The target is limonene-1,2-epoxide hydrolase.

Target sequence: MSDSKQQVLDFIEAWNRLDYDAIYAAMADDIFYHNIPMEPCVGIDAVRAFFEGSGMGSDGAEWIVHHIVAEGDTVLTERTDKFRINGQWIAIRVMGTFEMREGKIAKWRDYFDLAEFQNQMAAAMGAAAS

Starting antibody Fv, with heavy (HC) and light (LC) chains each numbered sequentially: VH: QVQLVQSGAEVRKPGASTKVSCKASGYTFTESSMHWVRQAPGQGLEWMGIIYPGSGYTTYAQKLQGRVTMTRDTSTSTVYMELSSLRSEDTAVYYCARLLLVYTDSSNNKDYWGQGTLVTVSS VL: QSVLTQPSSVSGTPGQRVTISCSGSSSNIENYLVNWYQQLPGTAPKLLIYGNSIRASGVPDRFSGSKSGTSASLAISGLQSEDEADYYCAAIHAFLSAIVFGGGTKLTVL

Computed backbone of the complex, before any changes:
Amino acid sequence: MSDSKQQVLDFIEAWNRLDYDAIYAAMADDIFYHNIPMEPCVGIDAVRAFFEGSGMGSDGAEWIVHHIVAEGDTVLTERTDKFRINGQWIAIRVMGTFEMREGKIAKWRDYFDLAEFQNQMAAAMGAAAS
Amino acid sequence: QVQLVQSGAEVRKPGASTKVSCKASGYTFTESSMHWVRQAPGQGLEWMGIIYPGSGYTTYAQKLQGRVTMTRDTSTSTVYMELSSLRSEDTAVYYCARLLLVYTDSSNNKDYWGQGTLVTVSS
Amino acid sequence: QSVLTQPSSVSGTPGQRVTISCSGSSSNIENYLVNWYQQLPGTAPKLLIYGNSIRASGVPDRFSGSKSGTSASLAISGLQSEDEADYYCAAIHAFLSAIVFGGGTKLTVL
């Protein structure tokens, strides 16, 4: 298993623990993070702010890797990312790419259906907030 | 230089529809979302919704769901906001805006707003 | 929909420091991002602060934003006559791309 592949697997496991110190430590200071349907976040401070405004208070995560392949420092994943929001699990099917640099994530792009994600998020928030 | 230029003021009767345009220039149209925000005379700002011009995907404020439709034409770099079943309380200045949520540490971290379009609903 | 509460008006004299509050809840301010906008008479709004405390490009450092618990605050030090405007807080839900504005505060410079 390549170092880059294992580094991405470790990063995903940090998400499964909601270990935000480990999550941010895995990222380069100048990281390019792009949820492809949306605008990119550039730089670690932008990523922190995005996660703070996106439900960093979720009470569970289960990111499931179906396939992972690496070529050099490029890692490709097929995942189902599950989050627990207000006691409700949502599940997003994602194809993600990672470009590693000196043991850190320099670029992270996630391809997914934005409507699928937002509809589940809104339903989970509406079910609890009624 | 980023510019958002909106269509001109309109007067409509209750029950009619209005469609306001917003032509964008100075950036890659399909790479940034566009918001619509309105402001009734003497009142505060009210968010109406967002369109992602690349996909055409939209999300609307719950209050307006069913009455608002946002579309785009990528060949002219133009977004449209259509509001139907107009009421007198829909009288407002309507803004398109490229808002900043979270961005890079670049020297150009700001938002861009259209000039506003007054839509008056009167009987 | 969540409500963000601002005082309807605030006043100060040139050179003073004034603050504008924005009160909400865990469902808008505490768990999400807060932006601040300035609106001069007859013009479109303009971003002052995003991400709770980050100044937008071209905004003087006498404007500052902060967030604590379910409240946010905009501070203006060294008040100037051109600061007379309406000010809005906004709560940002990043993944839903949704925005809720506060009711606005009219700042008068005496």

All structures and binding effects described here are computed, not measured.

## Design 1

Mutating HC serine 33 to leucine and HC tyrosine 52 to tryptophan is predicted to be harmful. Ser33 originally hydrogen-bonds to target Glu39, and Tyr52 rests against target Met38 and Leu114. Leucine cannot form a side-chain hydrogen bond, but the variant has no reliable pose, and neither mutation can be singled out.

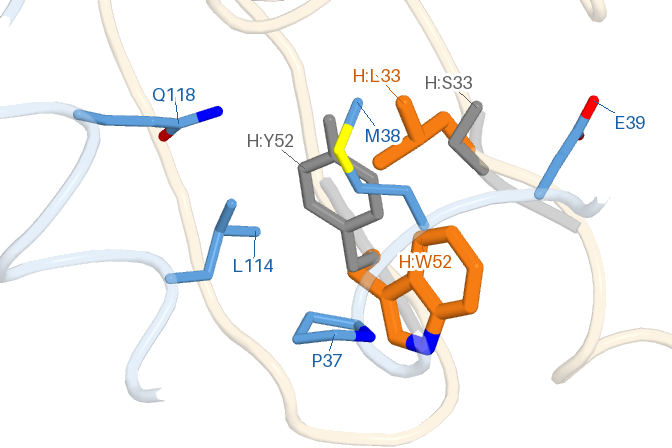
HC Ser33 to leucine and Tyr52 to tryptophan, with old side chains gray, new ones orange, and target residues including Met38, Glu39 and Leu114 blue. These views use one predicted model apiece and draw its polar contacts as dashes; the text follows the consensus of the predictions, so the two can differ.

## Design 2

With LC leucine 96 to proline, the modelled interface deteriorates sharply. Leucine lies against a target helix at Gln118, Met121, Ala122 and Met125. The variant cannot be placed confidently, perhaps because proline reaches less far and constrains the loop.

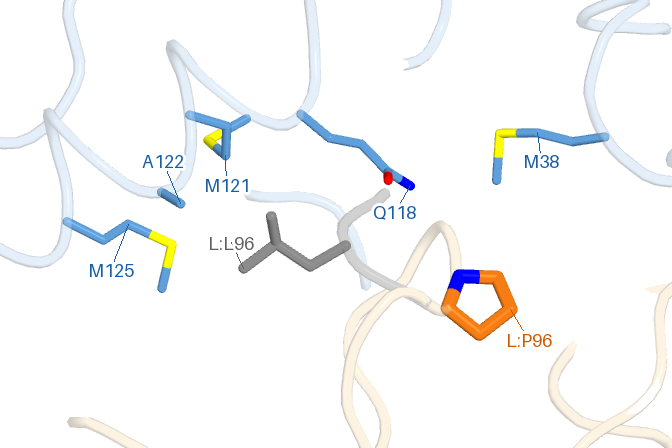
LC Leu96 to proline, overlaid on the earlier pose, near target Gln118, Met121 and Met125.

## Design 3

Together, LC asparagine 52 to aspartate and LC alanine 94 to tryptophan are predicted to be very harmful. Asn52 only grazes target Glu52, whereas Ala94 nestles against target Phe50, Gly53 and Ser54. Crowding by tryptophan is plausible, although no dependable pose confirms it.

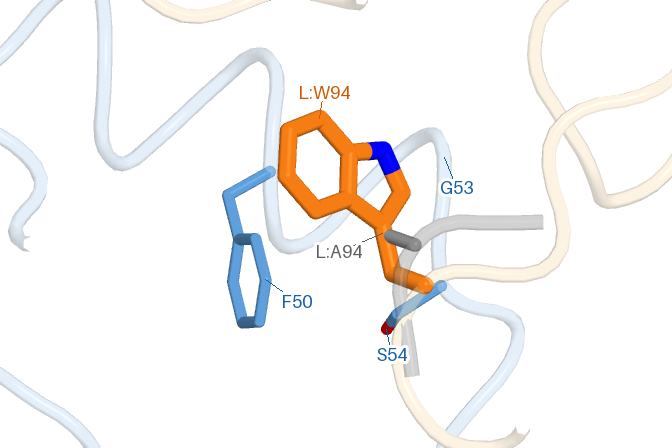
LC Ala94 to tryptophan beside target Phe50, Gly53 and Ser54.

## Design 4

HC tyrosine 52 to valine makes the modelled interface deteriorate greatly. No convincing pose remains, and the short, branched valine probably cannot replace the ring against target Met38 and Leu114.

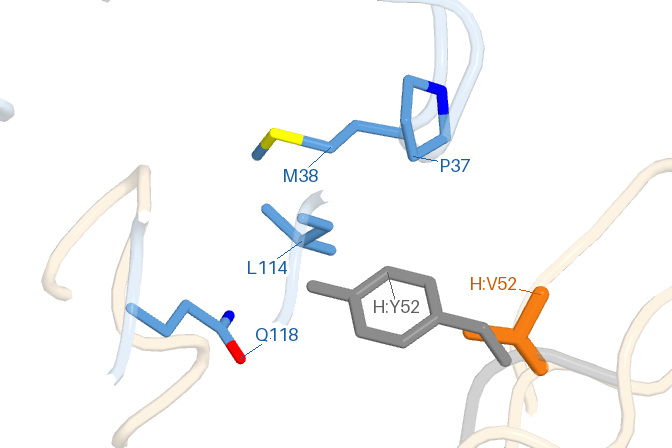
HC Tyr52 to valine near target Met38 and Leu114.

## Design 5

HC valine 102 to tryptophan is predicted to be helpful and enters the working design. Valine contacts target Ala49 and Phe50, while tryptophan keeps Phe50 and reaches Met38 and Cys41. Its broad ring probably covers more of this nonpolar patch.

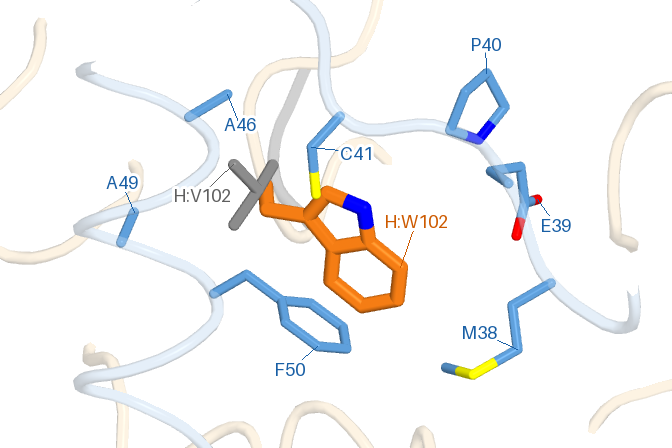
HC Val102 to tryptophan among target Met38, Cys41, Ala49 and Phe50.

## Design 6

Combining HC aspartate 105 to glycine with LC tyrosine 32 to asparagine is predicted to be harmless, but offers no gain and is not kept. Asp105 has no stable contact, and glycine only brushes target Val42 and Ala46. Asn32 gives up the tyrosine's packing against target Met125. Changes elsewhere may balance out: HC Thr104 gains a backbone hydrogen bond with target Val42, while HC Tyr57 loses its bond to target Gln118.

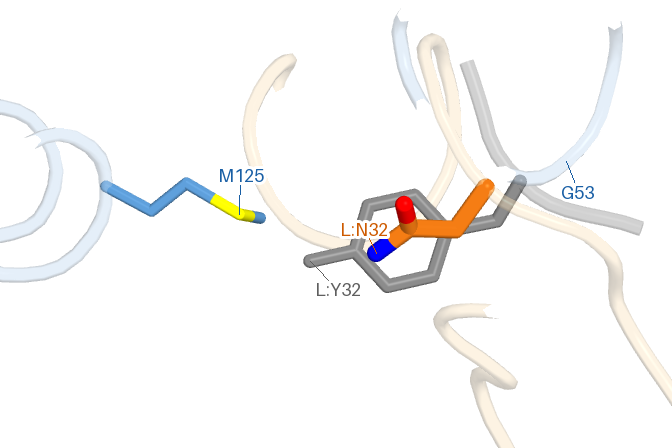
LC Tyr32 to asparagine near target Gly53 and Met125.

## Design 7

Mutating LC leucine 96 to tyrosine is predicted to be strongly harmful. Leucine's fit against target Gln118, Met121 and Met125 gives way to an uncertain pose. Since proline also fares poorly, this helix face seems to prefer leucine's size and aliphatic shape.

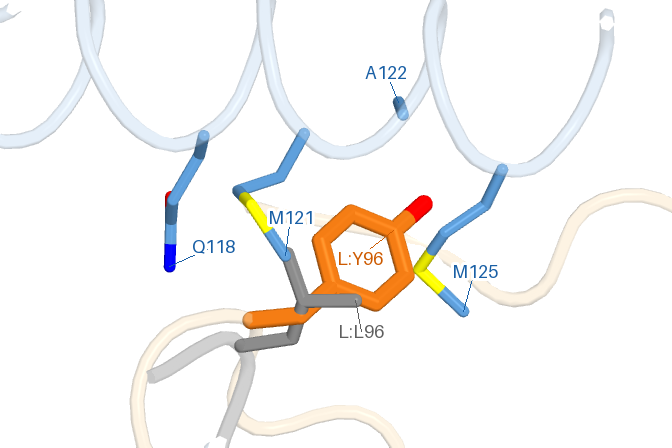
LC Leu96 to tyrosine beside target Gln118, Met121 and Met125.

## Design 8

After HC tyrosine 57 to tryptophan and HC aspartate 105 to tyrosine, the modelled interface deteriorates. Trp57 still meets target Leu114 and Ala115 but loses both packing and a hydrogen bond with Gln118. Position 105, previously unengaged, merely skims target Pro40 and Val42, probably too little to compensate.

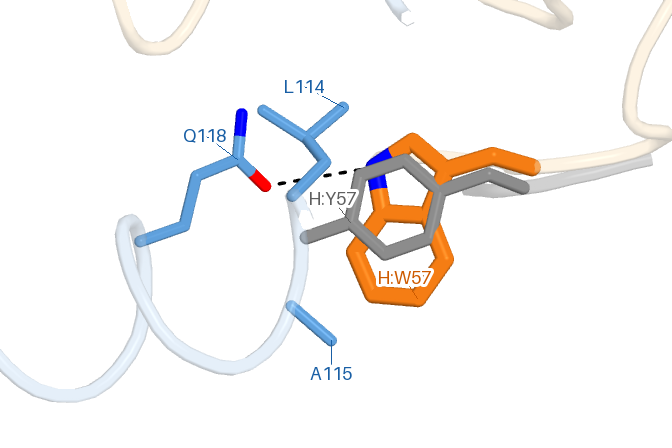
HC Tyr57 to tryptophan near target Leu114, Ala115 and Gln118.

## Design 9

LC asparagine 31 to tryptophan, paired with LC leucine 96 to glycine, is predicted to be very harmful. Asn31 normally touches target Gly55, and glycine removes the side chain lying against target Gln118, Met121 and Met125. No trustworthy pose emerges. Earlier designs make the lost leucine a likely cause, though tryptophan may contribute.

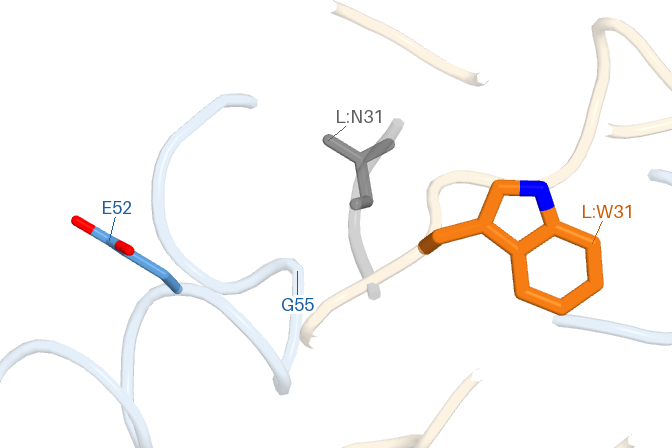
LC Asn31 to tryptophan, overlaid on the earlier pose, near target Glu52 and Gly55.

## Design 10

With LC alanine 94 to serine, the modelled interface improves, and the mutation is carried forward. Serine retains alanine's packing against target Phe50 and its backbone bond with Gly53, and adds hydrogen bonds to the target backbone at Phe50, Gly53 and Ser54. A small hydroxyl seems well suited to the exposed backbone groups at this helix end.

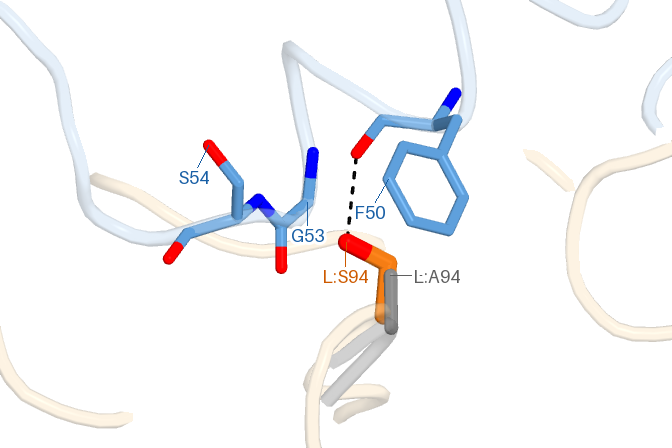
LC Ala94 to serine beside target Phe50, Gly53 and Ser54.

## Design 11

HC threonine 59 to serine and LC serine 94 to glycine are jointly predicted to be harmful. At position 59, a hydrogen bond to target Gln118 dwindles to a glancing contact. Gly94 keeps only the backbone bond with target Gly53, forfeiting serine's other bonds and packing. Either loss could matter.

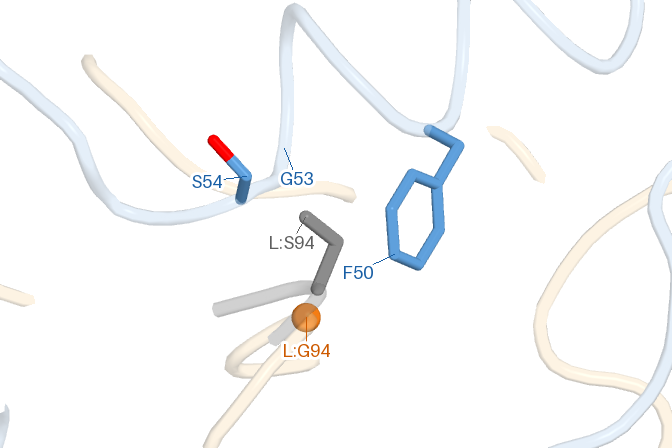
LC Ser94 to glycine beside target Phe50, Gly53 and Ser54.

## Design 12

HC tyrosine 52 to phenylalanine is predicted to be harmless, and the working design stays unchanged. The ring holds on to target Met38 but leaves Leu114, suggesting that the hydroxyl is dispensable. Elsewhere, HC Tyr103 gains packing with target Asp45 and Ala46, while LC Phe95 loses its backbone bond to target Gln118.

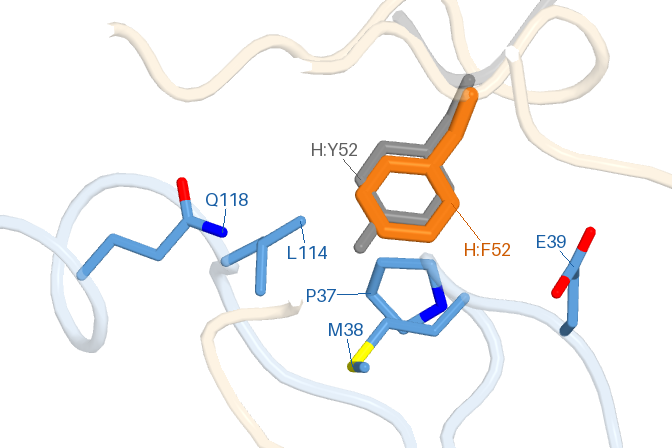
HC Tyr52 to phenylalanine near target Met38, Leu114 and Gln118.

## Design 13

Pairing HC tyrosine 52 to phenylalanine with LC asparagine 31 to methionine is predicted to be neutral, and neither is retained. Phe52 again keeps only target Met38. Met31 touches target Gly55 just as asparagine does, so that contact apparently needs no amide.

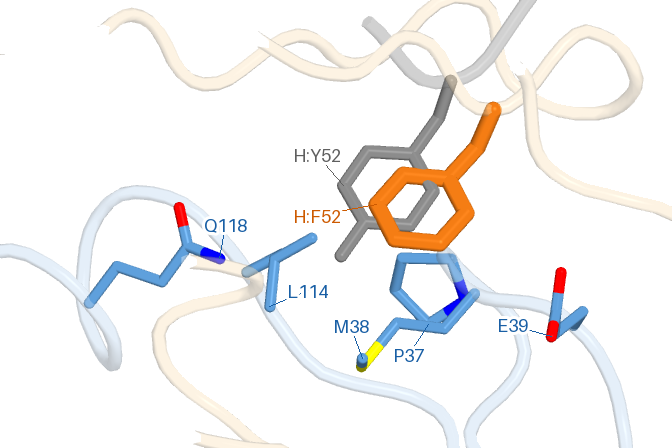
HC Tyr52 to phenylalanine near target Pro37, Met38 and Leu114.

## Design 14

With HC tryptophan 102 to alanine and HC tyrosine 103 to tryptophan, the modelled interface improves greatly, and both join the working design. Ala102 relinquishes packing against target Met38, Cys41, Ala49 and Phe50. Position 103, previously marginal, now covers target Cys41, Ala46, Ala49 and Phe50, and HC Thr104 settles against target Glu39. Tryptophan may reach this patch more comfortably from 103, with alanine making room, but the two mutations are not tested separately.

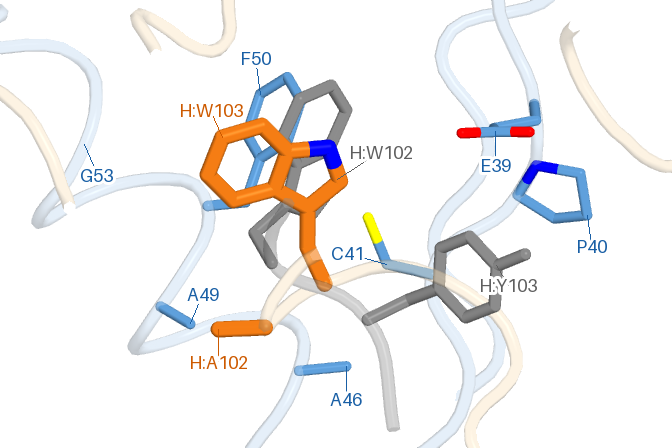
HC Trp102 to alanine and Tyr103 to tryptophan among target Cys41, Ala46, Ala49 and Phe50.

## Design 15

Mutating HC tryptophan 103 to isoleucine and HC threonine 104 to lysine is predicted to be harmful. Isoleucine scarcely reaches target Asp45 and Ala46, abandoning the tryptophan's broad contact. Lysine replaces threonine's packing against target Glu39 with a salt bridge, which apparently cannot repay that loss.

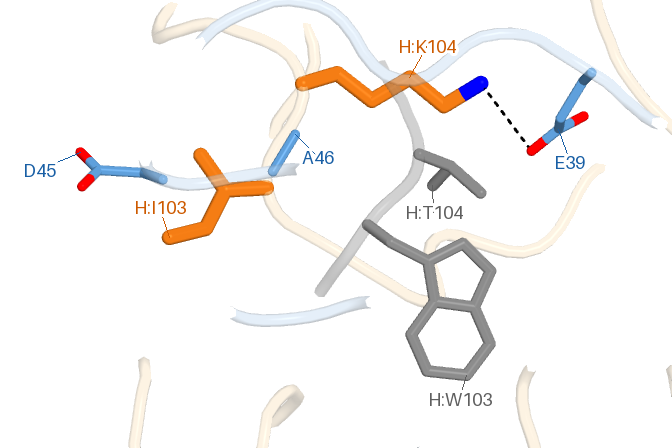
HC Trp103 to isoleucine and Thr104 to lysine near target Glu39, Asp45 and Ala46, with the old binder overlaid on the new pose.

## Design 16

HC tyrosine 57 to proline plus LC serine 94 to phenylalanine makes the modelled interface deteriorate severely. Proline retains little of the tyrosine's contact, now with target Pro37. Phe94 meets target Met38, Phe50 and Ser54 but loses all of serine's hydrogen bonds. Surrounding contacts also shift, so the cost may combine lost bonds with displaced loops.

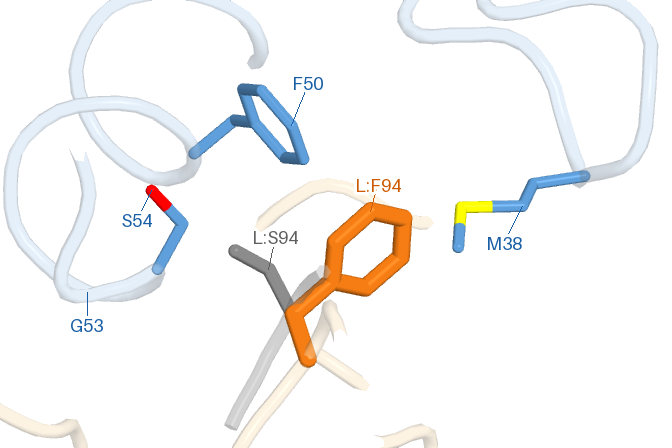
LC Ser94 to phenylalanine among target Met38, Phe50, Gly53 and Ser54.

## Design 17

HC tyrosine 52 to asparagine is predicted to be harmful. Packing against target Met38 fades to faint contacts with Pro37, Met38 and Glu39, and HC Ser55 no longer rests on target Pro37. A small polar amide seems a poor substitute for a ring beside methionine.

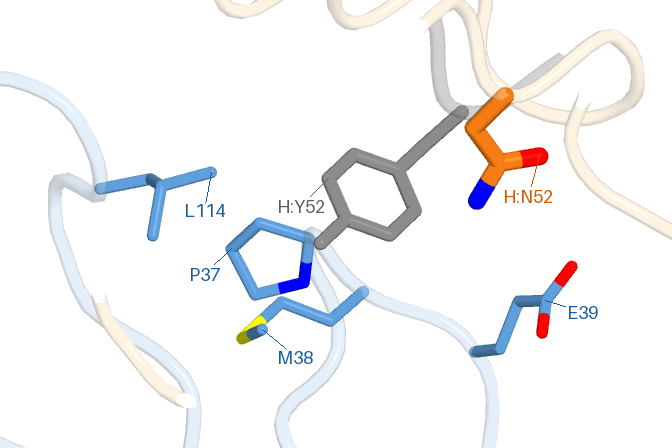
HC Tyr52 to asparagine near target Pro37, Met38 and Glu39.

## The resulting design

Design 14 is the best overall and is predicted to be far better than the start. It carries HC Ala102, HC Trp103 and LC Ser94.

Final sequence: VH: QVQLVQSGAEVRKPGASTKVSCKASGYTFTESSMHWVRQAPGQGLEWMGIIYPGSGYTTYAQKLQGRVTMTRDTSTSTVYMELSSLRSEDTAVYYCARLLLAWTDSSNNKDYWGQGTLVTVSS VL: QSVLTQPSSVSGTPGQRVTISCSGSSSNIENYLVNWYQQLPGTAPKLLIYGNSIRASGVPDRFSGSKSGTSASLAISGLQSEDEADYYCAAIHSFLSAIVFGGGTKLTVL

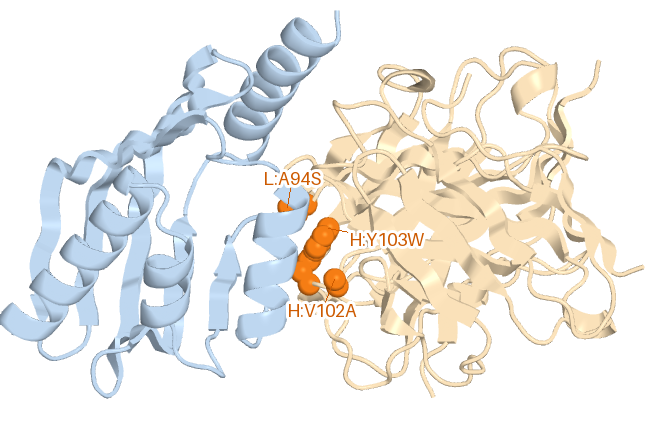
The final complex, with the target pale blue, the binder pale orange, and side chains differing from the start as orange spheres.

The predictions favor nonpolar coverage of two target helices, supported by hydrogen bonds. Around target Phe50, they favor tryptophan at HC 103 beside a small residue at HC 102, and serine at LC 94 to bond with the helix end. Along target Gln118 to Met125, they favor leucine at LC 96. LC Phe95 bridges both helices, although it is never mutated. On the target's Pro37 to Glu39 loop, HC 52 is best served by tyrosine or phenylalanine. HC Ser33, Tyr57 and Thr59, which meet target Glu39, Pro37 and Gln118 respectively, seem worth preserving, though they are changed only in paired mutations.

The predictions argue against replacing LC Leu96 or removing the ring at HC 52. Less certainly, they also disfavor glycine or bulky aromatics at LC 94, and trading the packing of HC Trp103 for a nearby salt bridge.